Substitutions in a nanobody against a Mycobacteriales toxin

The target is a toxin from Mycobacteriales: MAKASNSISLDMGVDEAWAAASDLARFDEWLVLHDGWRGDVPEALSEKLKVTSVVSVKGVRVRFDWVIDRYRPPTEIRLSGSGKGGIKAKLDLTIAQSGEGSSVTLGIDLGGLPLIGPAGKAAAKAVEGDLSVSLENFGRYSLRSSDRMVAGRE

The starting nanobody, numbered sequentially along its chain: QVQLQESGGGLVQPGGSLRLSCAASGDFSNVWNVGWYRQAPGHQRELVAVKDRDGNTEYTESVKGRFTISRDNARKMVYLQMNSLKPEDTAVYYCNANILEWYGDYAEFYDYWGQGTQVTVSS

Predicted starting complex, target first:
Amino acid sequence: MAKASNSISLDMGVDEAWAAASDLARFDEWLVLHDGWRGDVPEALSEKLKVTSVVSVKGVRVRFDWVIDRYRPPTEIRLSGSGKGGIKAKLDLTIAQSGEGSSVTLGIDLGGLPLIGPAGKAAAKAVEGDLSVSLENFGRYSLRSSDRMVAGRE
Amino acid sequence: QVQLQESGGGLVQPGGSLRLSCAASGDFSNVWNVGWYRQAPGHQRELVAVKDRDGNTEYTESVKGRFTISRDNARKMVYLQMNSLKPEDTAVYYCNANILEWYGDYAEFYDYWGQGTQVTVSS
Repeated sequence: MAKASNSISLDMGVDEAWAAASDLARFDEWLVLHDGWRGDVPEALSEKLKVTSVVSVKGVRVRFDWVIDRYRPPTEIRLSGSGKGGIKAKLDLTIAQSGEGSSVTLGIDLGGLPLIGPAGKAAAKAVEGDLSVSLENFGRYSLRSSDRMVAGRE
Repeated sequence: QVQLQESGGGLVQPGGSLRLSCAASGDFSNVWNVGWYRQAPGHQRELVAVKDRDGNTEYTESVKGRFTISRDNARKMVYLQMNSLKPEDTAVYYCNANILEWYGDYAEFYDYWGQGTQVTVSS
């Protein structure tokens, strides 16, 4: 079992942070574990929507079929994924008000038969590091996304 | 495809020993991990021991020091040596293998299970 969670504080409001974080098509700009979508990624998201991606941890690339099993804009999206051989994942992104800004929390839970025992411990450590880097990337990515929104209004 | 077949189960007195064997057939290259699981009546299947591709092992706490998982790659065999057996070790024991296969630039896991072998430790 590999489980990691971390948070970053942002100077933008919840709605702006949500717009950046929930744009699945742009996960490759910040989320280190994400190694591309396979097939269509809809613009409109909802519970029970299905998407397929490749997840990369320590150079091992594994295909996951995801279902959005919790969708509460602008504060929460959760994906539950499964792959062959009994591998499973959950990805949970939540956004909360924090002072005049927001706090974004990203959690990942990897499990199943391939992660039983020592492999699971090694994966947890790698995911924890990747998750921390991803949130640092998100800080920079969210600023670029916010600037693009202001320009696009004009 | 991989097929797994356990053997070596049976009836034993408390304090006794058994060695379970698991014979693999088919494409047994690229093993990710191998393991032994057990299931007693009315209980969920639980991990007993696992050994990864680097040789690292993990055991459930109740069997540490008493059970040893080992592997013979040349013969495609996985073993569980069970010493100091207790009545609570009574269960059906299953061999499991998880195989990593590469398809271009990504990998997929495949899990395989044996049919199980009964271990009964008389009280």

All structures and binding effects described here are computed, not measured.

What does N33A do in CDR1, where the nanobody's Asn33 hydrogen-bonds to the backbone of the toxin's Leu113? Result: it scores below the starting design, which stays. The complex has no reliable modelled arrangement, plausibly because alanine's side chain cannot form that bond.

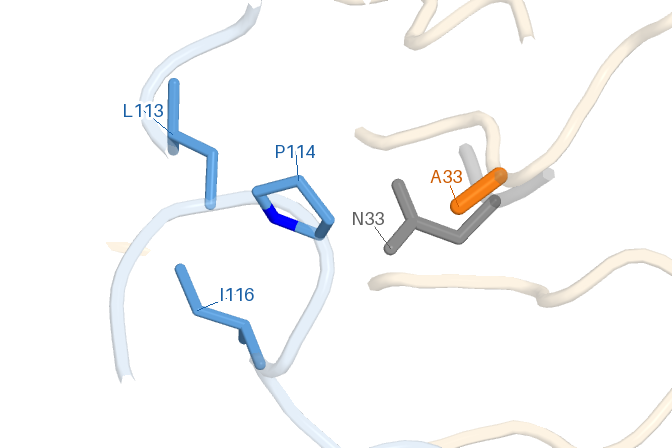
N33A near the toxin's Leu113, Pro114 and Ile116, with the old side chain gray, the new one orange and target residues blue. Dashes in these pictures mark polar contacts in a single prediction; the description keeps to bonds found in a majority of the models.

How does Y110L fare in CDR3, where Tyr110 rests against the toxin's Lys84? Result: computed binding goes up, and this becomes the best design so far. Leu110 only grazes the toxin's Gly85, but Trp32 and Tyr106 now reach the toxin's Val60 and Val54, respectively, and Asn33 moves its hydrogen bond to the backbone of the toxin's Pro114. The gain may come from these shifts more than from leucine itself.

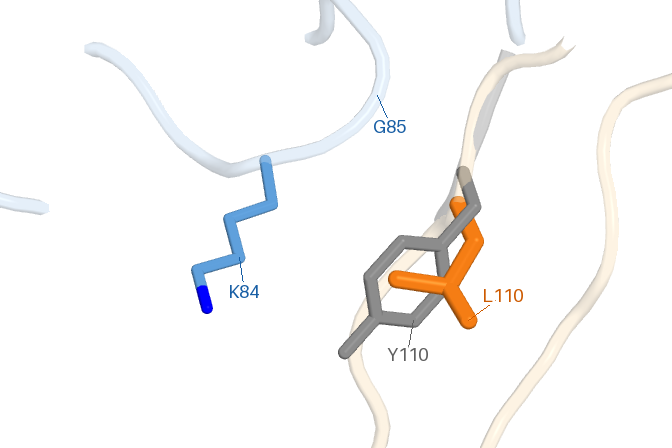
Y110L with the toxin's Lys84 and Gly85.

What about Y106L in CDR3, replacing a ring that lies against the toxin's Val54, Arg61 and Arg63? Result: it ranks lower than the best design so far. Leucine keeps the first two but misses Arg63, and Trp32, Asn33 and Phe109 also lose contacts. A broad ring probably covers the long arginine side chains better.

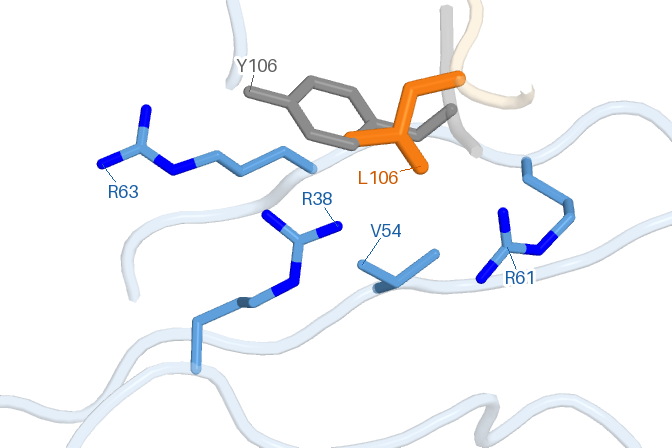
Y106L with the toxin's Arg38, Val54, Arg61 and Arg63.

What follows from F109H? In CDR3, Phe109 nestles against the toxin's Val62, Ile87 and Pro114 and forms a backbone hydrogen bond with its Gly85. Result: the variant is a far poorer predicted binder, with no dependable placement on the toxin. Histidine's smaller, polar ring likely suits this hydrophobic patch badly.

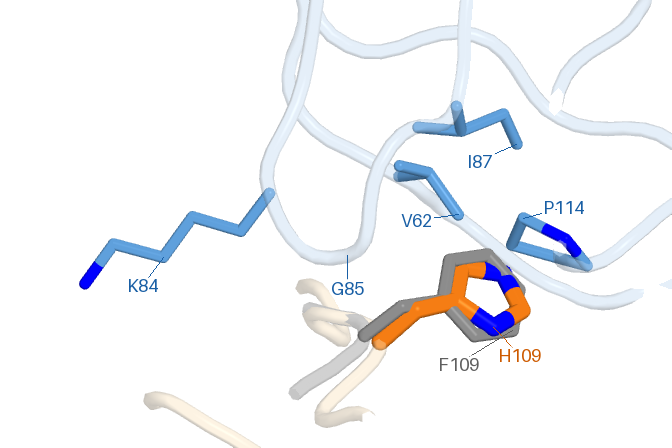
F109H with the toxin's Val62, Lys84, Gly85, Ile87 and Pro114.

How does L100I affect CDR3, where Leu100 just brushes the toxin's Val60? Result: computed binding goes down. Isoleucine makes no lasting contact, Trp32 leaves Val60, Asp105 loses a backbone hydrogen bond to the toxin's Arg61, and Asn33 returns to the toxin's Leu113. Leucine's shape may help position the surrounding loops.

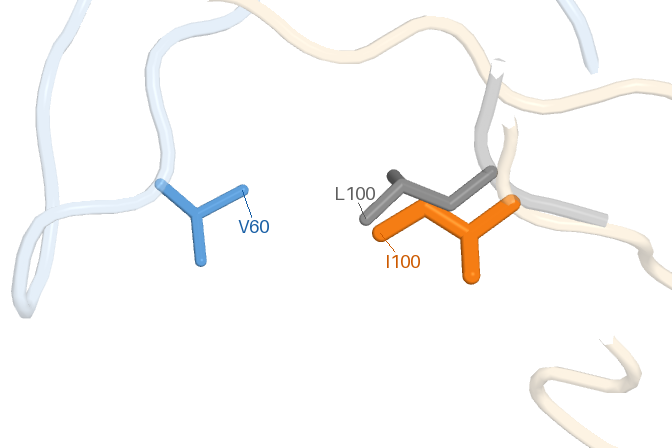
L100I with the toxin's Val60.

What happens with E58Y in CDR2, where Glu58 lies against the toxin's Gly117 and Pro118 and forms a salt bridge with its Lys121? Result: it scores below the best design so far. Tyrosine keeps the packing but has no charge to pair with lysine, which probably explains the drop.

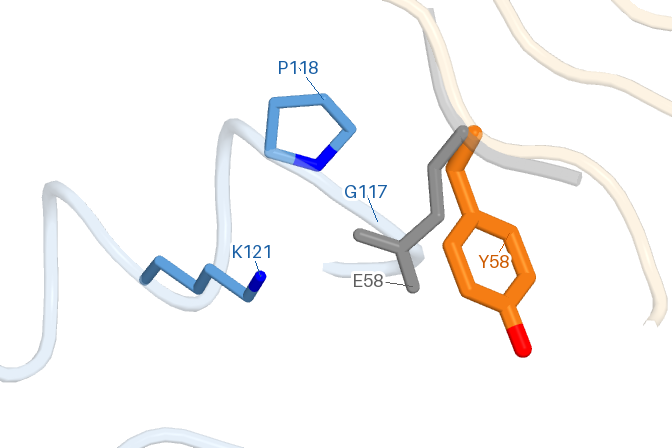
E58Y with the toxin's Gly117, Pro118 and Lys121.

What does L100F make of Leu100's light touch on the toxin's Val60? Result: it ranks far lower. Phenylalanine finds no stable contact, Asn33 again switches to the toxin's Leu113, and framework Trp113 loses its packing there. As with isoleucine, altered loop shape is a possible cause, though the contacts do not explain the size of the fall.

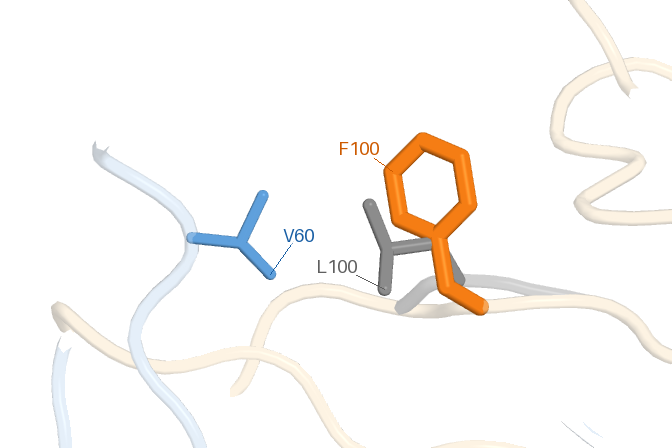
L100F with the toxin's Val60.

How does N33T/D52L/N56G/A107L fare? Asn33 bonds to the toxin's Pro114 backbone, and Ala107 in CDR3 to its Arg61 backbone. In CDR2, Asp52 skims the toxin's Pro118 and Ala119, while Asn56 rests on Pro118. Result: computed binding goes down sharply, and the complex becomes uncertain. Threonine may be too short to bond, or leucine may crowd the backbone pairing, but no single substitution can be blamed.

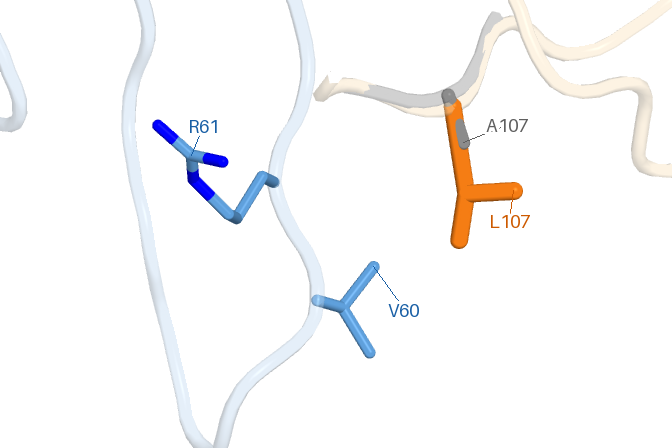
A107L with the toxin's Val60 and Arg61.

What about W32F/G55D/E58Y/L100I? Trp32 in CDR1 covers the toxin's Val60, Pro114 and Ala119 and hydrogen-bonds to the Pro114 backbone. Gly55 in CDR2 has no consistent contact, while Glu58 pairs with the toxin's Lys121 and Leu100 brushes its Val60. Result: this is a much poorer predicted binder, without a trustworthy modelled position. E58Y and L100I each ranked lower alone, so their costs may add up.

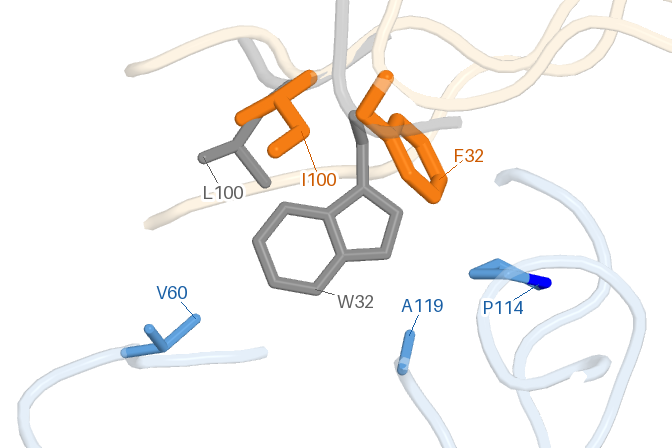
W32F and L100I with the toxin's Val60, Pro114 and Ala119.

What does W32F/N56D/A107G/E108D do? Trp32, Asn56 and Ala107 hold the contacts just described, and Glu108 in CDR3 forms salt bridges with the toxin's Arg63 and Lys84. Result: it ranks about level, and Y110L remains the best design so far. Phe32 gives up Val60 and the hydrogen bond, and the shorter Asp108 still touches Lys84 but pairs its charge only with Arg63. Asp56 and Gly107 preserve their predecessors' contacts, and Asp111 gains packing on the toxin's Leu113. Losses and gains may cancel.

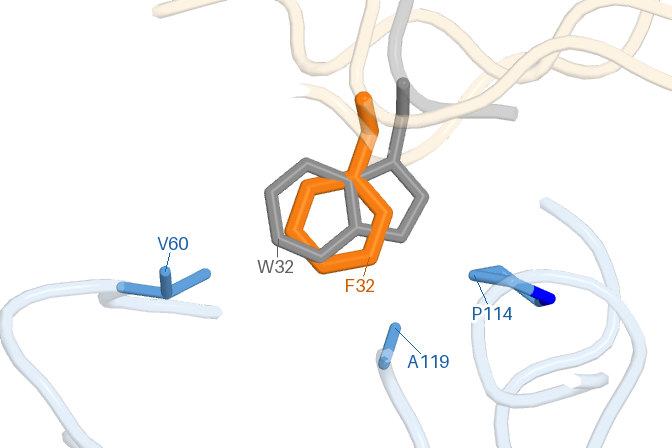
W32F with the toxin's Val60, Pro114 and Ala119.

What comes of D52Y/T57I/F109L/D111F? Asp52 and Thr57 in CDR2 lightly touch the toxin's Pro118, Phe109 fills its hydrophobic patch, and Asp111 in CDR3 lies against the toxin's Gly85. Result: it scores far below the best design so far, with no clear docking. Losing the ring at 109 or adding bulk at 52 and 111 could be responsible.

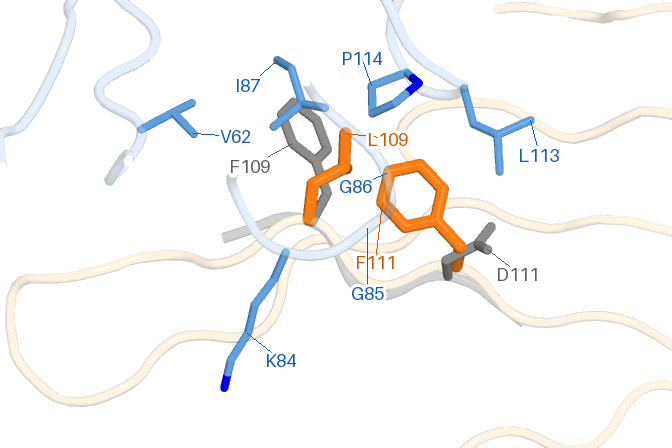
F109L and D111F, laid onto the earlier design's pose, with the toxin's Val62, Lys84, Gly85, Ile87, Leu113 and Pro114.

How does N33Q/A107G/L110Y/D111Q fare? Asn33 and Ala107 bond to the toxin's backbone at Pro114 and Arg61, respectively, while Leu110 grazes its Gly85 and Asp111 rests there. Result: it ranks higher and becomes the best design so far. Gln33 bonds to the toxin's Leu113 backbone, Gly107 keeps the Arg61 pairing, and the restored Tyr110 meets the toxin's Lys84 again. Gln111 hydrogen-bonds to the Gly85 backbone and packs against Gly85 and Leu113, although framework Trp113 loses its contact. Glutamine's longer, neutral side chain may suit the exposed backbone, but the credit belongs to the whole set.

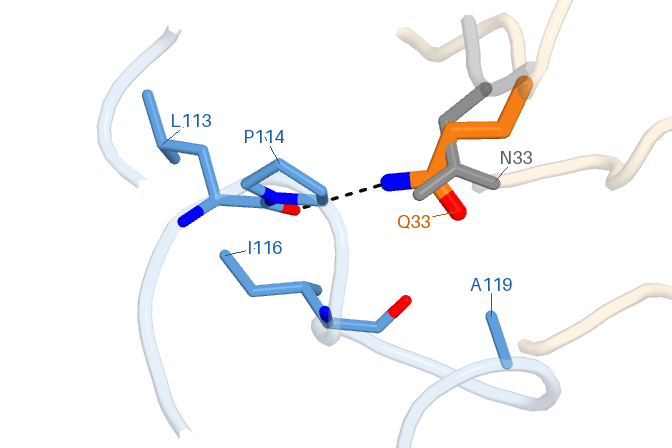
N33Q with the toxin's Leu113, Pro114, Ile116 and Ala119.

What does W32F/E58Y/N98L/F109L do to this design? Trp32, Phe109 and CDR3's Asn98 all touch the toxin's Pro114, and Glu58 pairs with its Lys121. Result: computed binding goes down steeply, and the nanobody's placement is unresolved. Reshaping the cluster around proline while removing a salt bridge may be too much at once.

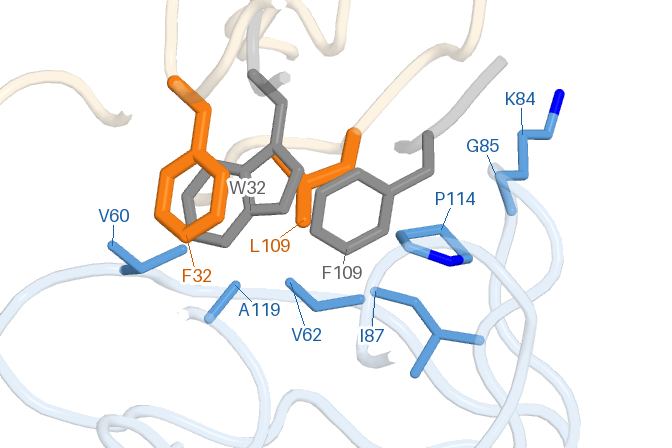
F109L and W32F with the toxin's Val60, Val62, Lys84, Gly85, Ile87, Pro114 and Ala119.

And W32F/E58Y/Y106F/F109L, which alters the same tryptophan, glutamate and phenylalanine along with Tyr106, the ring against the toxin's Val54, Arg61 and Arg63? Result: it too is a far poorer predicted binder, lacking a credible complex. The substitutions shared with the previous trial are the likely cause, so little can be said about the tyrosine's hydroxyl.

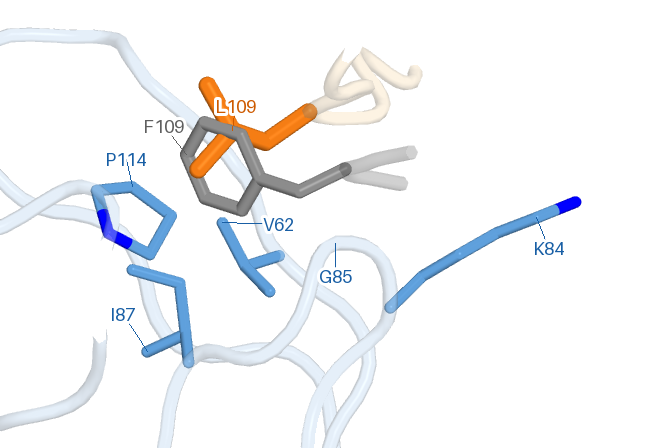
F109L with the toxin's Val62, Lys84, Gly85, Ile87 and Pro114.

What happens with V50I/G107Y/E108Y/Q111F? Val50 in CDR2 skims the toxin's Ile116, Gly117 and Pro118. Gly107 and Gln111 bond to the toxin's backbone, and Glu108 pairs with its Arg63 and Lys84. Result: it ranks far lower, and no reliable binding geometry emerges. The new rings cannot supply the acid or amide they replace, and may also crowd CDR3.

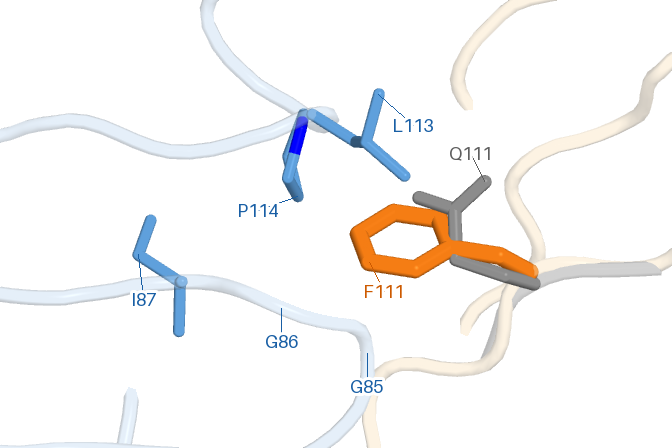
Q111F, laid onto the earlier design's pose, with the toxin's Gly85, Gly86, Ile87, Leu113 and Pro114.

How does D52S/D105N/Y106N/F109I fare? Asp52 sits lightly by the toxin's Pro118 and Ala119, and Asp105 in CDR3 forms a salt bridge with its Arg38 and a backbone hydrogen bond to its Arg61. Tyr106 and Phe109 supply aromatic packing. Result: it scores far below the best design so far, again without a well-defined complex. The combined loss of negative charge and rings is a plausible reason.

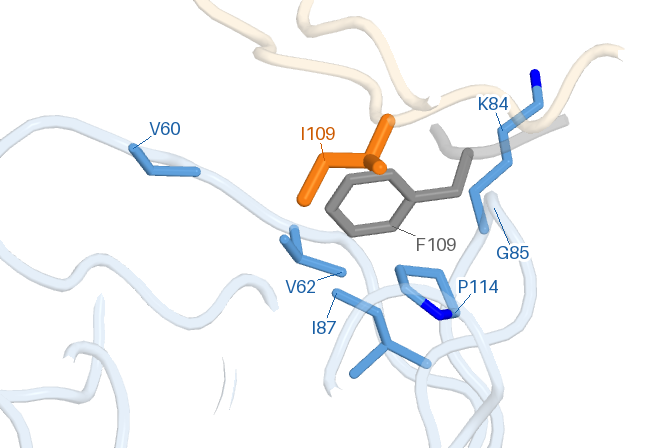
F109I with the toxin's Val60, Val62, Lys84, Gly85, Ile87 and Pro114.

The best design overall carries N33Q/A107G/D111Q, with position 110 back at tyrosine. It ranks far higher than the start, and its interface is predicted with confidence.

Final sequence: QVQLQESGGGLVQPGGSLRLSCAASGDFSNVWQVGWYRQAPGHQRELVAVKDRDGNTEYTESVKGRFTISRDNARKMVYLQMNSLKPEDTAVYYCNANILEWYGDYGEFYQYWGQGTQVTVSS

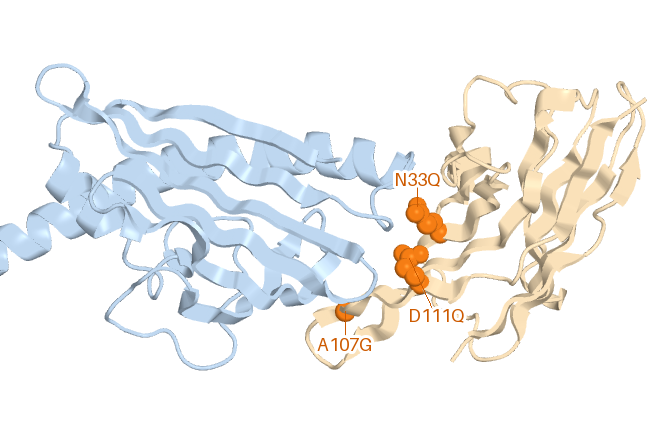
The final complex, with the toxin pale blue, the nanobody pale orange and side chains that differ from the start as orange spheres.

The predictions favor a nanobody that meets this toxin's hydrophobic patches with rings: Phe109 against the toxin's Val62, Ile87 and Pro114, and Tyr106 across its Val54, Arg61 and Arg63. Position 32 also presents a ring to Pro114, with phenylalanine tolerated in one combination. Acidic side chains at 58, 105 and 108 match the toxin's Lys121, Arg38 and Arg63/Lys84, respectively, though only 58 is tested alone. The toxin's exposed backbone appears to suit amides at 33 and 111 and a small residue at 107, while position 110 accepts leucine or tyrosine depending on its company.

The predictions argue against alanine at 33, removing the charge at 58, leucine at 106 and replacing Leu100, despite its faint contact. Every variant that replaces Phe109 or puts a bulky residue at 107 or 111 ranks far lower, although among these only F109H is tested by itself.